Researcher: Which surface of the flagellar hook-basal body protein FliE does this 91-residue minibinder cover?

The target is: MRLDGLQSEMQSMIQEASGKPSTPTGQSVSADFGDLLSKAINNVNGLQQNSSNLQTRFDRGDEGVSLSDVMIARNKASVAFDATIQVRNKLVDAYKELMNMPV

The starting binder is: SREENIRGILRTLRGTRREIEARLQATLDRWEREGTPEAQARYIAMLRAAIKFLTIFIEFLRDSDGDQDLIDEVADYRAELRGRLREAEAA

In silico complex, binder last:
């Protein structure tokens, strides 16, 4: 559970927290942290894909897609992307600093 | 869902707090045992690193539209650590 293995541990934790209700009673910090980061990254990817889909459908004249729908989806994706990337890097760096400090 | 995200955040906070407390306790135990300015400085440095992490975590929660009760809970823990920092610096 050391910072040296953080990326590998995050992948393991993401799998552990993969969305089904489960009964784990002893939760590790690394598992919970990895789950939040994975969800934030996946949410940004989903928002970007949704924004792209709505833009394409609007450009083609799809009756189910309004300009407002496109603009809302684009804004959500842009805000989520910027916040997730910047804060994720800061959060990982701060976690590494804390866990690498001498005792 | 929003409820699932909130539960994930709460589990992450609990685990992170446990690891932070373990490292804080280890540096505090060393300072209590050795009584040196160097051991004191390590404890202070650990407190400052933990406060920095919690500050960034609060920023993450706000930028992710996190629940205000969770933000307040992390902020309360950060305030507790700031109190410990003041005490350690005054010793």
């Amino acid at each position: 559970m050391r910072l040296d293995g953080l990326q590998s541990e995050m992948q393991s934790m993401i799998q552990e927290a993969s969305g089904k209700p489960s009964t784990p009673t002893g939760q590790s910090v690394s598992a919970d942290f990895g789950d939040l980061l994975s969800k934030a990254i996946n949410n940004v990817n989903g928002l970007q894909q949704n924004s792209s889909n709505l833009q394409t459908r609007f450009d083609r004249g799809d009756e189910g897609v309004s300009l407002s729908d496109v603009m809302i989806a684009r804004n959500k994706a842009s805000v989520a992307f910027d916040a997730t990337i910047q804060v994720r890097n800061k959060l990982v760096d701060a976690y590494k600093e804390l866990m690498n400090m001498p005792v | 869902s929003r409820e699932e995200n909130i539960r994930g955040i709460l589990r992450t906070l609990r685990g992170t707090r446990r690891e932070i407390e373990a490292r804080l306790q280890a540096t505090l135990d060393r300072w209590e045992r050795e009584g040196t300015p160097e051991a004191q400085a390590r404890y202070i440095a650990m407190l400052r690193a933990a406060i920095k992490f919690l500050t960034i975590f609060i920023e993450f929660l706000r930028d992710s539209d996190g629940d205000q009760d969770l933000i307040d809970e992390v902020a309360d823990y950060r305030a507790e650590l700031r109190g410990r920092l003041r005490e350690a610096e005054a010793a």

Modeller: Two binder helices cover a largely hydrophobic surface formed by two helical stretches of FliE and its C-terminal tail. All structures and binding effects here are computed, and only experiments could confirm them. Each variant is compared with the parent, the best design so far.

Researcher: What about Arg30→Tyr + Ile56→Phe? The arginine hydrogen-bonds to FliE's Val103 backbone, and the isoleucine lies against its Lys90 and Leu91.

Modeller: The predicted effect is neutral, so the parent stays. In a shifted pose, Phe56 adds FliE's Ala94 while Tyr30 loses the tail, changes that may cancel.

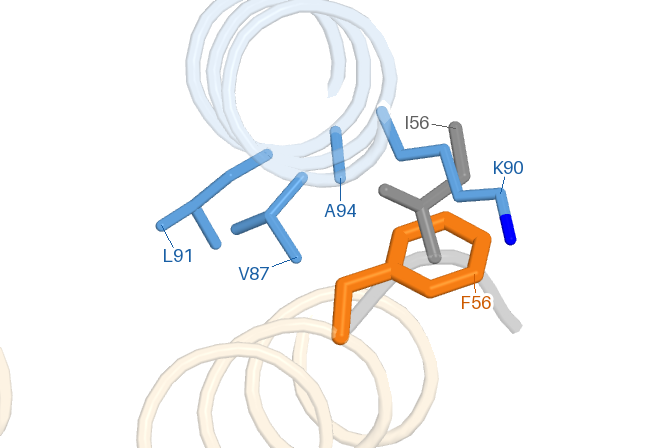
Ile56→Phe beside FliE's Lys90, Leu91 and Ala94, with the old side chain gray, the new orange and target residues blue. In every panel, a dashed line is a polar contact in that particular model; the discussion ignores those that don't recur across predictions.

Researcher: And Arg14→Leu + Phe60→Asn? Only the phenylalanine has steady partners, FliE's Val87 and Leu91.

Modeller: This is predicted to destabilize the complex. Asn60 keeps Val87 but loses Leu91; a small amide probably covers this hydrophobic patch poorly.

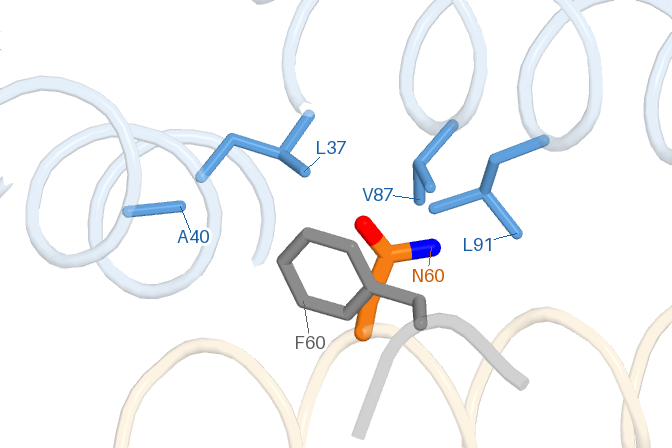
Phe60→Asn near FliE's Leu37, Ala40, Val87 and Leu91.

Researcher: Ile9→Val + Glu19→Leu? The isoleucine touches FliE's Leu36; the glutamate hydrogen-bonds to its Tyr95 and meets Met99.

Modeller: The pair is predicted to be harmless, but isn't kept. Val9 falls short of Leu36, while Leu19 rests on Tyr95 and Met99, perhaps replacing the hydrogen bond with nonpolar contact.

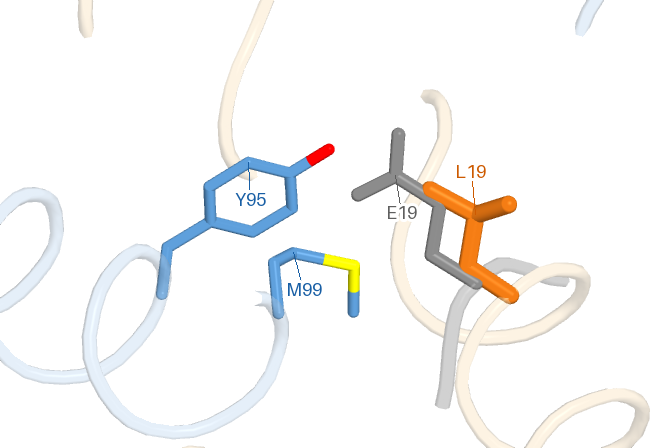
Glu19→Leu, overlaid beside FliE's Tyr95 and Met99.

Researcher: Arg11→Met + Phe53→His? The arginine forms a salt bridge with FliE's Asp32, and the ring covers its Leu91, Ala94 and Tyr95.

Modeller: The predicted effect is negative. The bridge disappears and His53 loses Tyr95. A polar ring likely suits this site less well, though neither mutation is isolated.

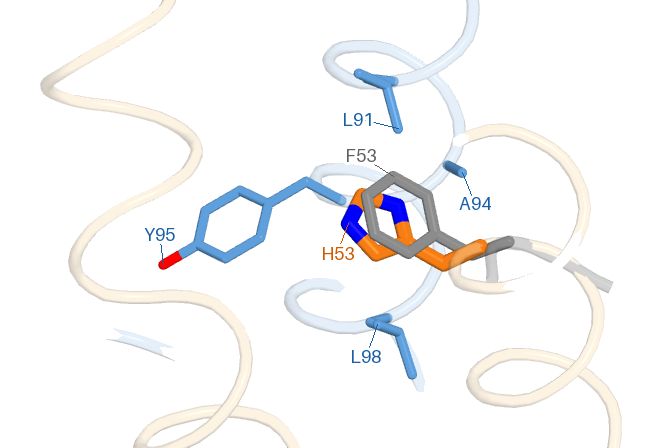
Phe53→His, overlaid among FliE's Leu91, Ala94, Tyr95 and Leu98.

Researcher: What of Thr16→Phe + Arg17→Ile + Arg23→Met? Only Arg23 steadily engages FliE, bonding to its Leu98 and Met101 backbone and touching Met99.

Modeller: They are predicted to be very harmful, and no reliable binding arrangement emerges. Methionine cannot donate those hydrogen bonds, but the other mutations could equally be responsible.

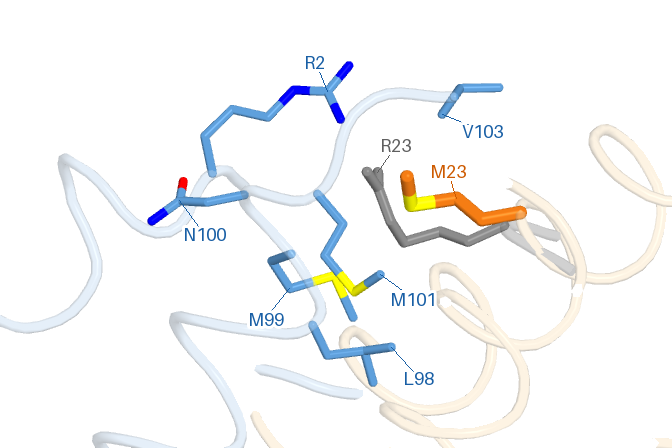
Arg23→Met, laid onto the parent's pose near FliE's Leu98, Met99 and Met101.

Researcher: Arg11→Thr + Glu19→Phe + Ile20→Phe? The first two contact FliE's Asp32, Tyr95 and Met99, and the isoleucine its Leu98.

Modeller: Little change is predicted, and the parent remains. Phe19 spans Tyr95, Leu98 and Met99, and Phe20 keeps Leu98. The lost Asp32 bridge seems either dispensable or offset by aromatic packing.

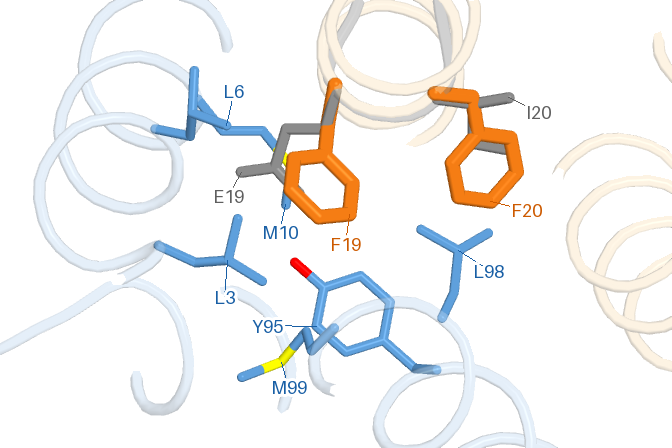
Glu19→Phe + Ile20→Phe, overlaid near FliE's Tyr95, Leu98 and Met99.

Researcher: Asn5→Ser + Ile20→Met + Arg23→Tyr? The asparagine grazes FliE's Leu36 and Lys39; the others hold its Leu98 region.

Modeller: The predicted effect is negative. The binder's placement becomes too uncertain for contacts to explain why.

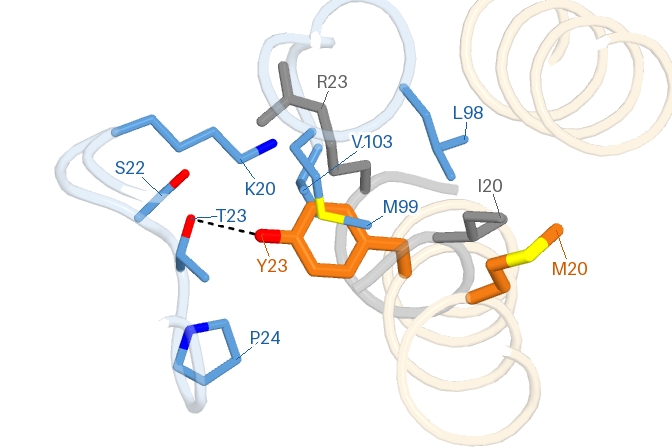
Ile20→Met + Arg23→Tyr with FliE's Leu98, Met99 and Val103.

Researcher: How about Gly8→Ser + Phe57→Met? The glycine brushes FliE's Asp32, and the ring sits against its Leu36 and Leu91.

Modeller: They are predicted to be harmless, without displacing the parent. Ser8 has no steady partner, while Met57 keeps both leucines and adds FliE's Phe33. A flexible hydrophobic chain apparently suffices here.

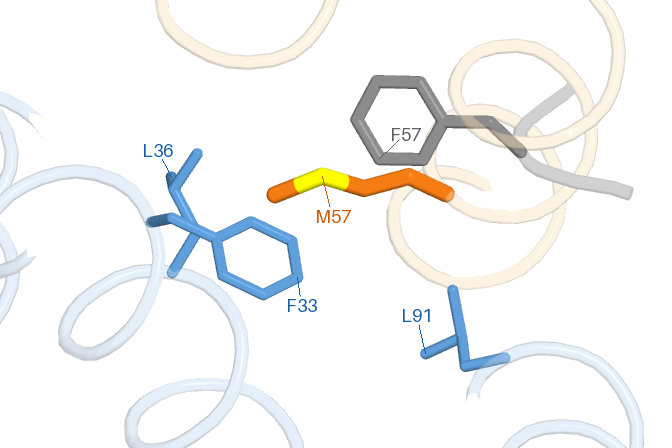
Phe57→Met among FliE's Phe33, Leu36 and Leu91.

Researcher: Phe53→Asp + Glu59→Asp? The ring covers the patch around FliE's Ala94; the glutamate touches its Val87 and pairs with Lys90.

Modeller: This is predicted to destabilize the complex severely, leaving no dependable pose. Burying a charge in the hydrophobic patch is the likeliest cause, though the shorter acid at 59 may contribute.

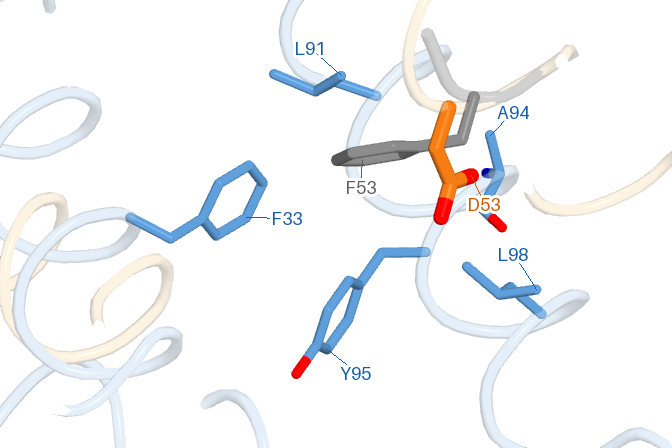
Phe53→Asp, laid onto the parent's pose among FliE's Leu91, Ala94 and Tyr95.

Researcher: Asp63→Val + Asp65→Val? The first aspartate skims FliE's Ala83 and Val87; the second, in a loop, has no steady partner.

Modeller: The predicted effect is positive, and this becomes the parent. The binder shifts, Val63 settles on Val87, Val65 grazes FliE's Asn43, and binder Phe60 gains FliE's Arg88. Removing charges probably makes this end easier to bury.

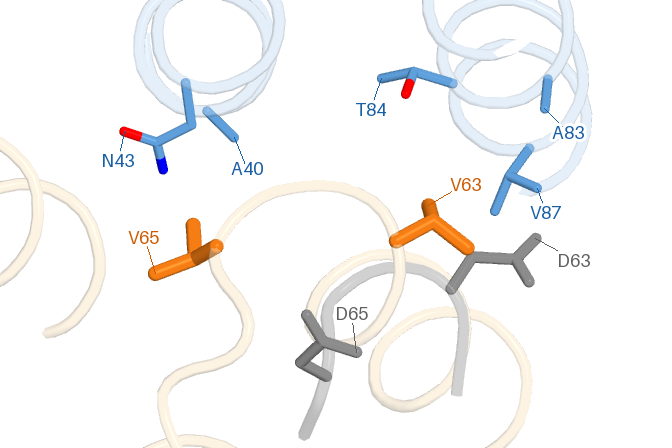
Asp63→Val + Asp65→Val near FliE's Asn43, Ala83 and Val87.

Researcher: Leu10→Glu + Lys52→Tyr? The leucine has no steady target contact, while the lysine pairs with FliE's Glu97.

Modeller: The predicted effect is neutral, so neither is kept. Tyr52 trades the bridge for FliE's Ala94, and binder Glu59 loses its bridge too, suggesting these ion pairs are replaceable.

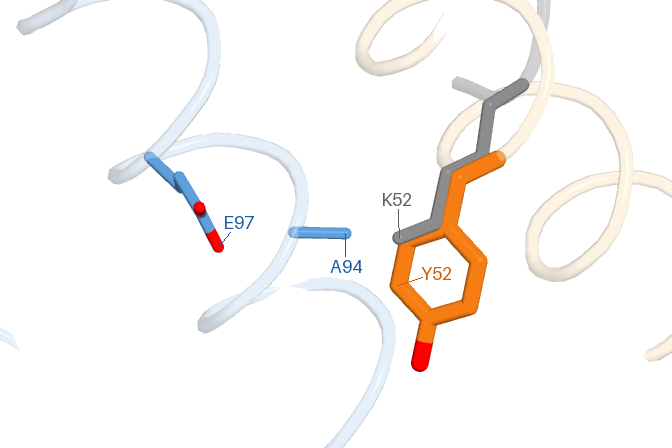
Lys52→Tyr beside FliE's Ala94 and Glu97.

Researcher: And Thr12→Tyr + Thr27→Phe? These threonines touch FliE's Phe33 and Val103, respectively.

Modeller: The variant is predicted to match the parent, which stays. Tyr12 moves to FliE's Leu36, and Phe27 spreads over its Met101, Pro102 and Val103. Covering more of the tail may offer little.

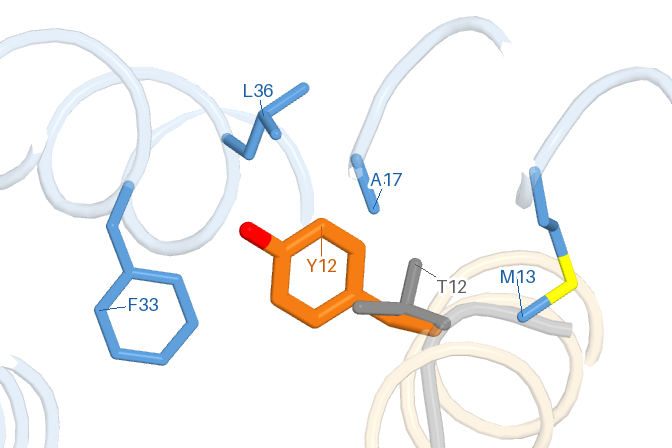
Thr12→Tyr, overlaid near FliE's Phe33 and Leu36.

Researcher: Thr12→Gly + Leu13→Ile? The threonine meets FliE's Phe33, and the leucine lacks a steady partner.

Modeller: These are predicted to stabilize the complex and are carried forward. Ile13 reaches FliE's Leu36, while binder Arg2 and Glu19 gain hydrogen bonds to FliE's Asn43 and Ser30, respectively. Gly12 makes only faint contact, but may leave room for the helix to settle.

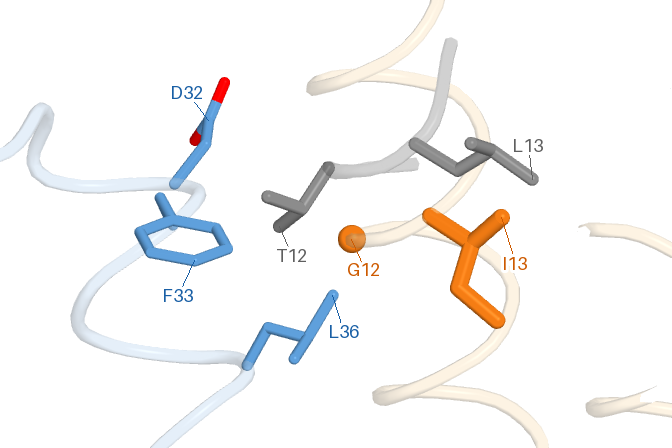
Thr12→Gly + Leu13→Ile beside FliE's Asp32, Phe33 and Leu36.

Researcher: Arg23→Thr + Ile56→Trp? The arginine now bonds to FliE's backbone at Leu98, Met99 and Met101; the isoleucine contacts its Lys90 and Leu91.

Modeller: Together they are predicted to be harmless, and the parent stands. Thr23 loses those bonds while Trp56 adds FliE's Val87. Either the larger ring compensates or the bonds matter little.

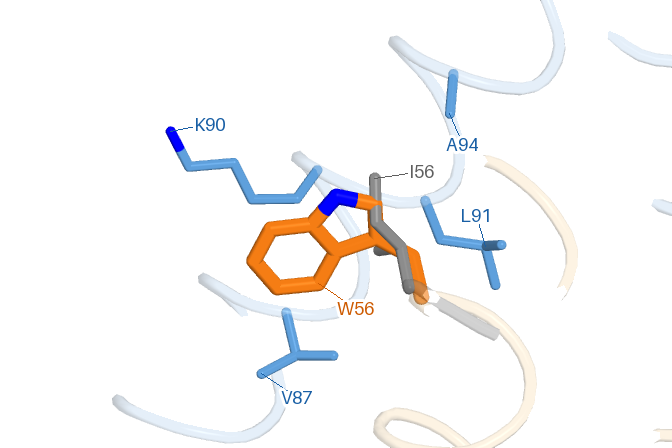
Ile56→Trp against FliE's Val87, Lys90 and Leu91.

Researcher: Arg42→Val + Phe53→Tyr + Phe57→Tyr? The arginine touches FliE's Pro102, and the rings cover its hydrophobic center, including Phe33, Leu36 and Leu91.

Modeller: The predicted effect is strongly negative. Tyr53 loses Phe33, Tyr57 loses Leu36, Val42 hardly reaches Pro102, and the shifted first helix loses bonds to FliE's Lys39 and Asn43. Burying hydroxyls may be costly, although no mutation is isolated.

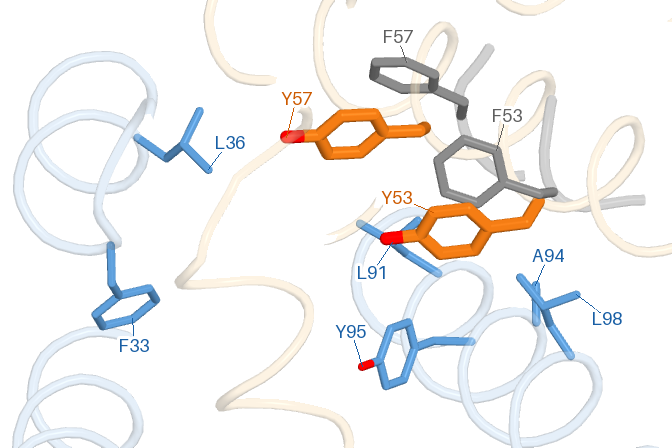
Phe53→Tyr + Phe57→Tyr among FliE's Phe33, Leu36, Leu91 and Tyr95.

Researcher: What about Met46→Lys + Val63→Gly? The methionine lies on FliE's Leu98 and Met101, the valine on its Ala83, Thr84 and Val87.

Modeller: No real change is predicted, so the parent remains. Gly63 gives up most contact, but Lys46 hydrogen-bonds to FliE's Met101 and Pro102 backbone, possibly balancing the loss.

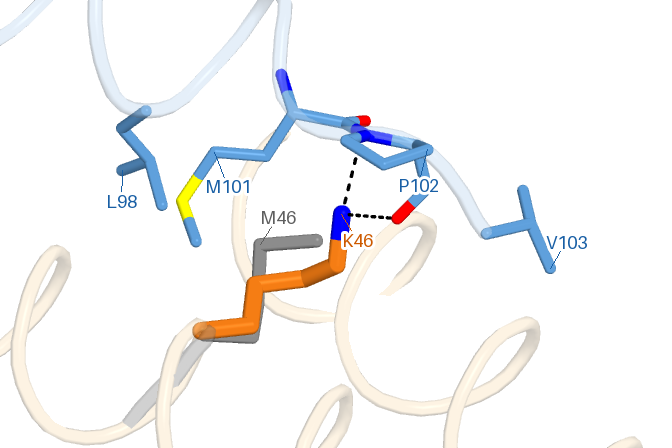
Met46→Lys near FliE's Leu98, Met101 and Pro102.

Researcher: Gly8→Ala + Phe57→Leu + Val65→Gln? The glycine grazes FliE's Lys39, the ring meets its Leu36 and Leu91, and the valine its Ala40 and Asn43.

Modeller: This set is predicted to be helpful and becomes the parent. Ala8 rests on Lys39, Leu57 keeps both leucines, and Gln65 reaches FliE's Leu47. Binder Asn5 also gains a bond to Asn43. Alanine's helix preference and glutamine's reach may both contribute.

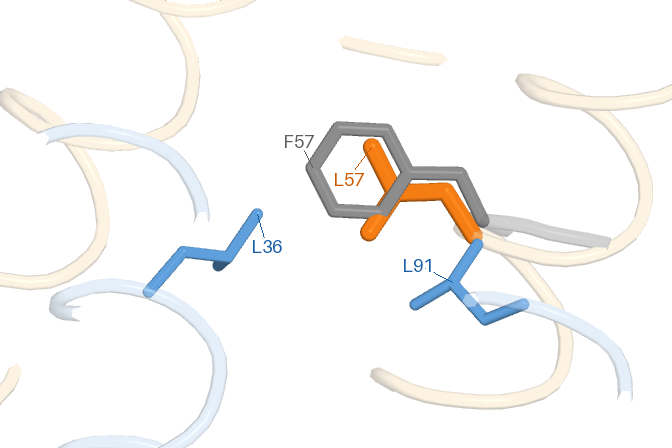
Phe57→Leu beside FliE's Leu36 and Leu91.

Researcher: Gly15→Glu + Thr27→Met + Glu59→Gly? The glycine brushes FliE's Asp32, the threonine touches its Val103, and the glutamate its Val87 and Lys90.

Modeller: These are predicted to be harmful. Glu15 approaches the like-charged Asp32, Met27 keeps Val103, and Gly59 loses the bridge and most packing. Repulsion and a helix loosened by glycine are plausible causes.

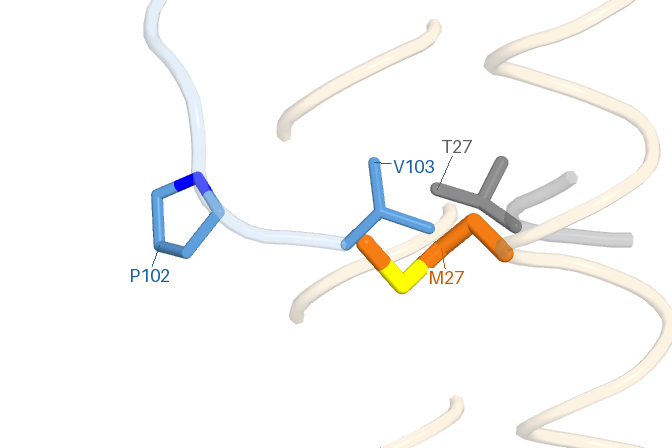
Thr27→Met beside FliE's Pro102 and Val103.

Researcher: Which design is best overall?

Modeller: The one carrying Gly8→Ala + Thr12→Gly + Leu13→Ile + Phe57→Leu + Asp63→Val + Asp65→Gln. It has a confidently modelled interface and is predicted to be far better than the start.

Its sequence is: SREENIRAILRGIRGTRREIEARLQATLDRWEREGTPEAQARYIAMLRAAIKFLTILIEFLRVSQGDQDLIDEVADYRAELRGRLREAEAA

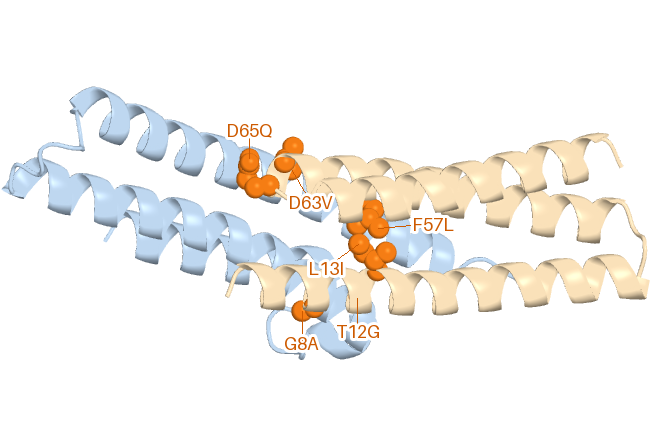
The final complex, with FliE pale blue, the binder pale orange and side chains differing from the start as orange spheres.

Researcher: So what does FliE want from a binder?

Modeller: The predictions favor a hydrophobic center around FliE's Leu91: phenylalanine at binder positions 53 and 60, with leucine, methionine or phenylalanine at 57. They also favor Ala8, Gly12 and Ile13 facing FliE's Leu36 and Lys39, and uncharged residues at 63 and 65. Binder positions 19, 27 and 56 accept large aromatics without a net gain, and Arg23 supplies hydrogen bonds to FliE's backbone near the tail, though it appears replaceable in one combination.

Because the mutations come in groups, each single preference is an inference. With that caution, the predictions argue against polar or charged groups in the hydrophobic center, even a tyrosine hydroxyl, and against an acid beside FliE's Asp32 or glycine at binder position 59.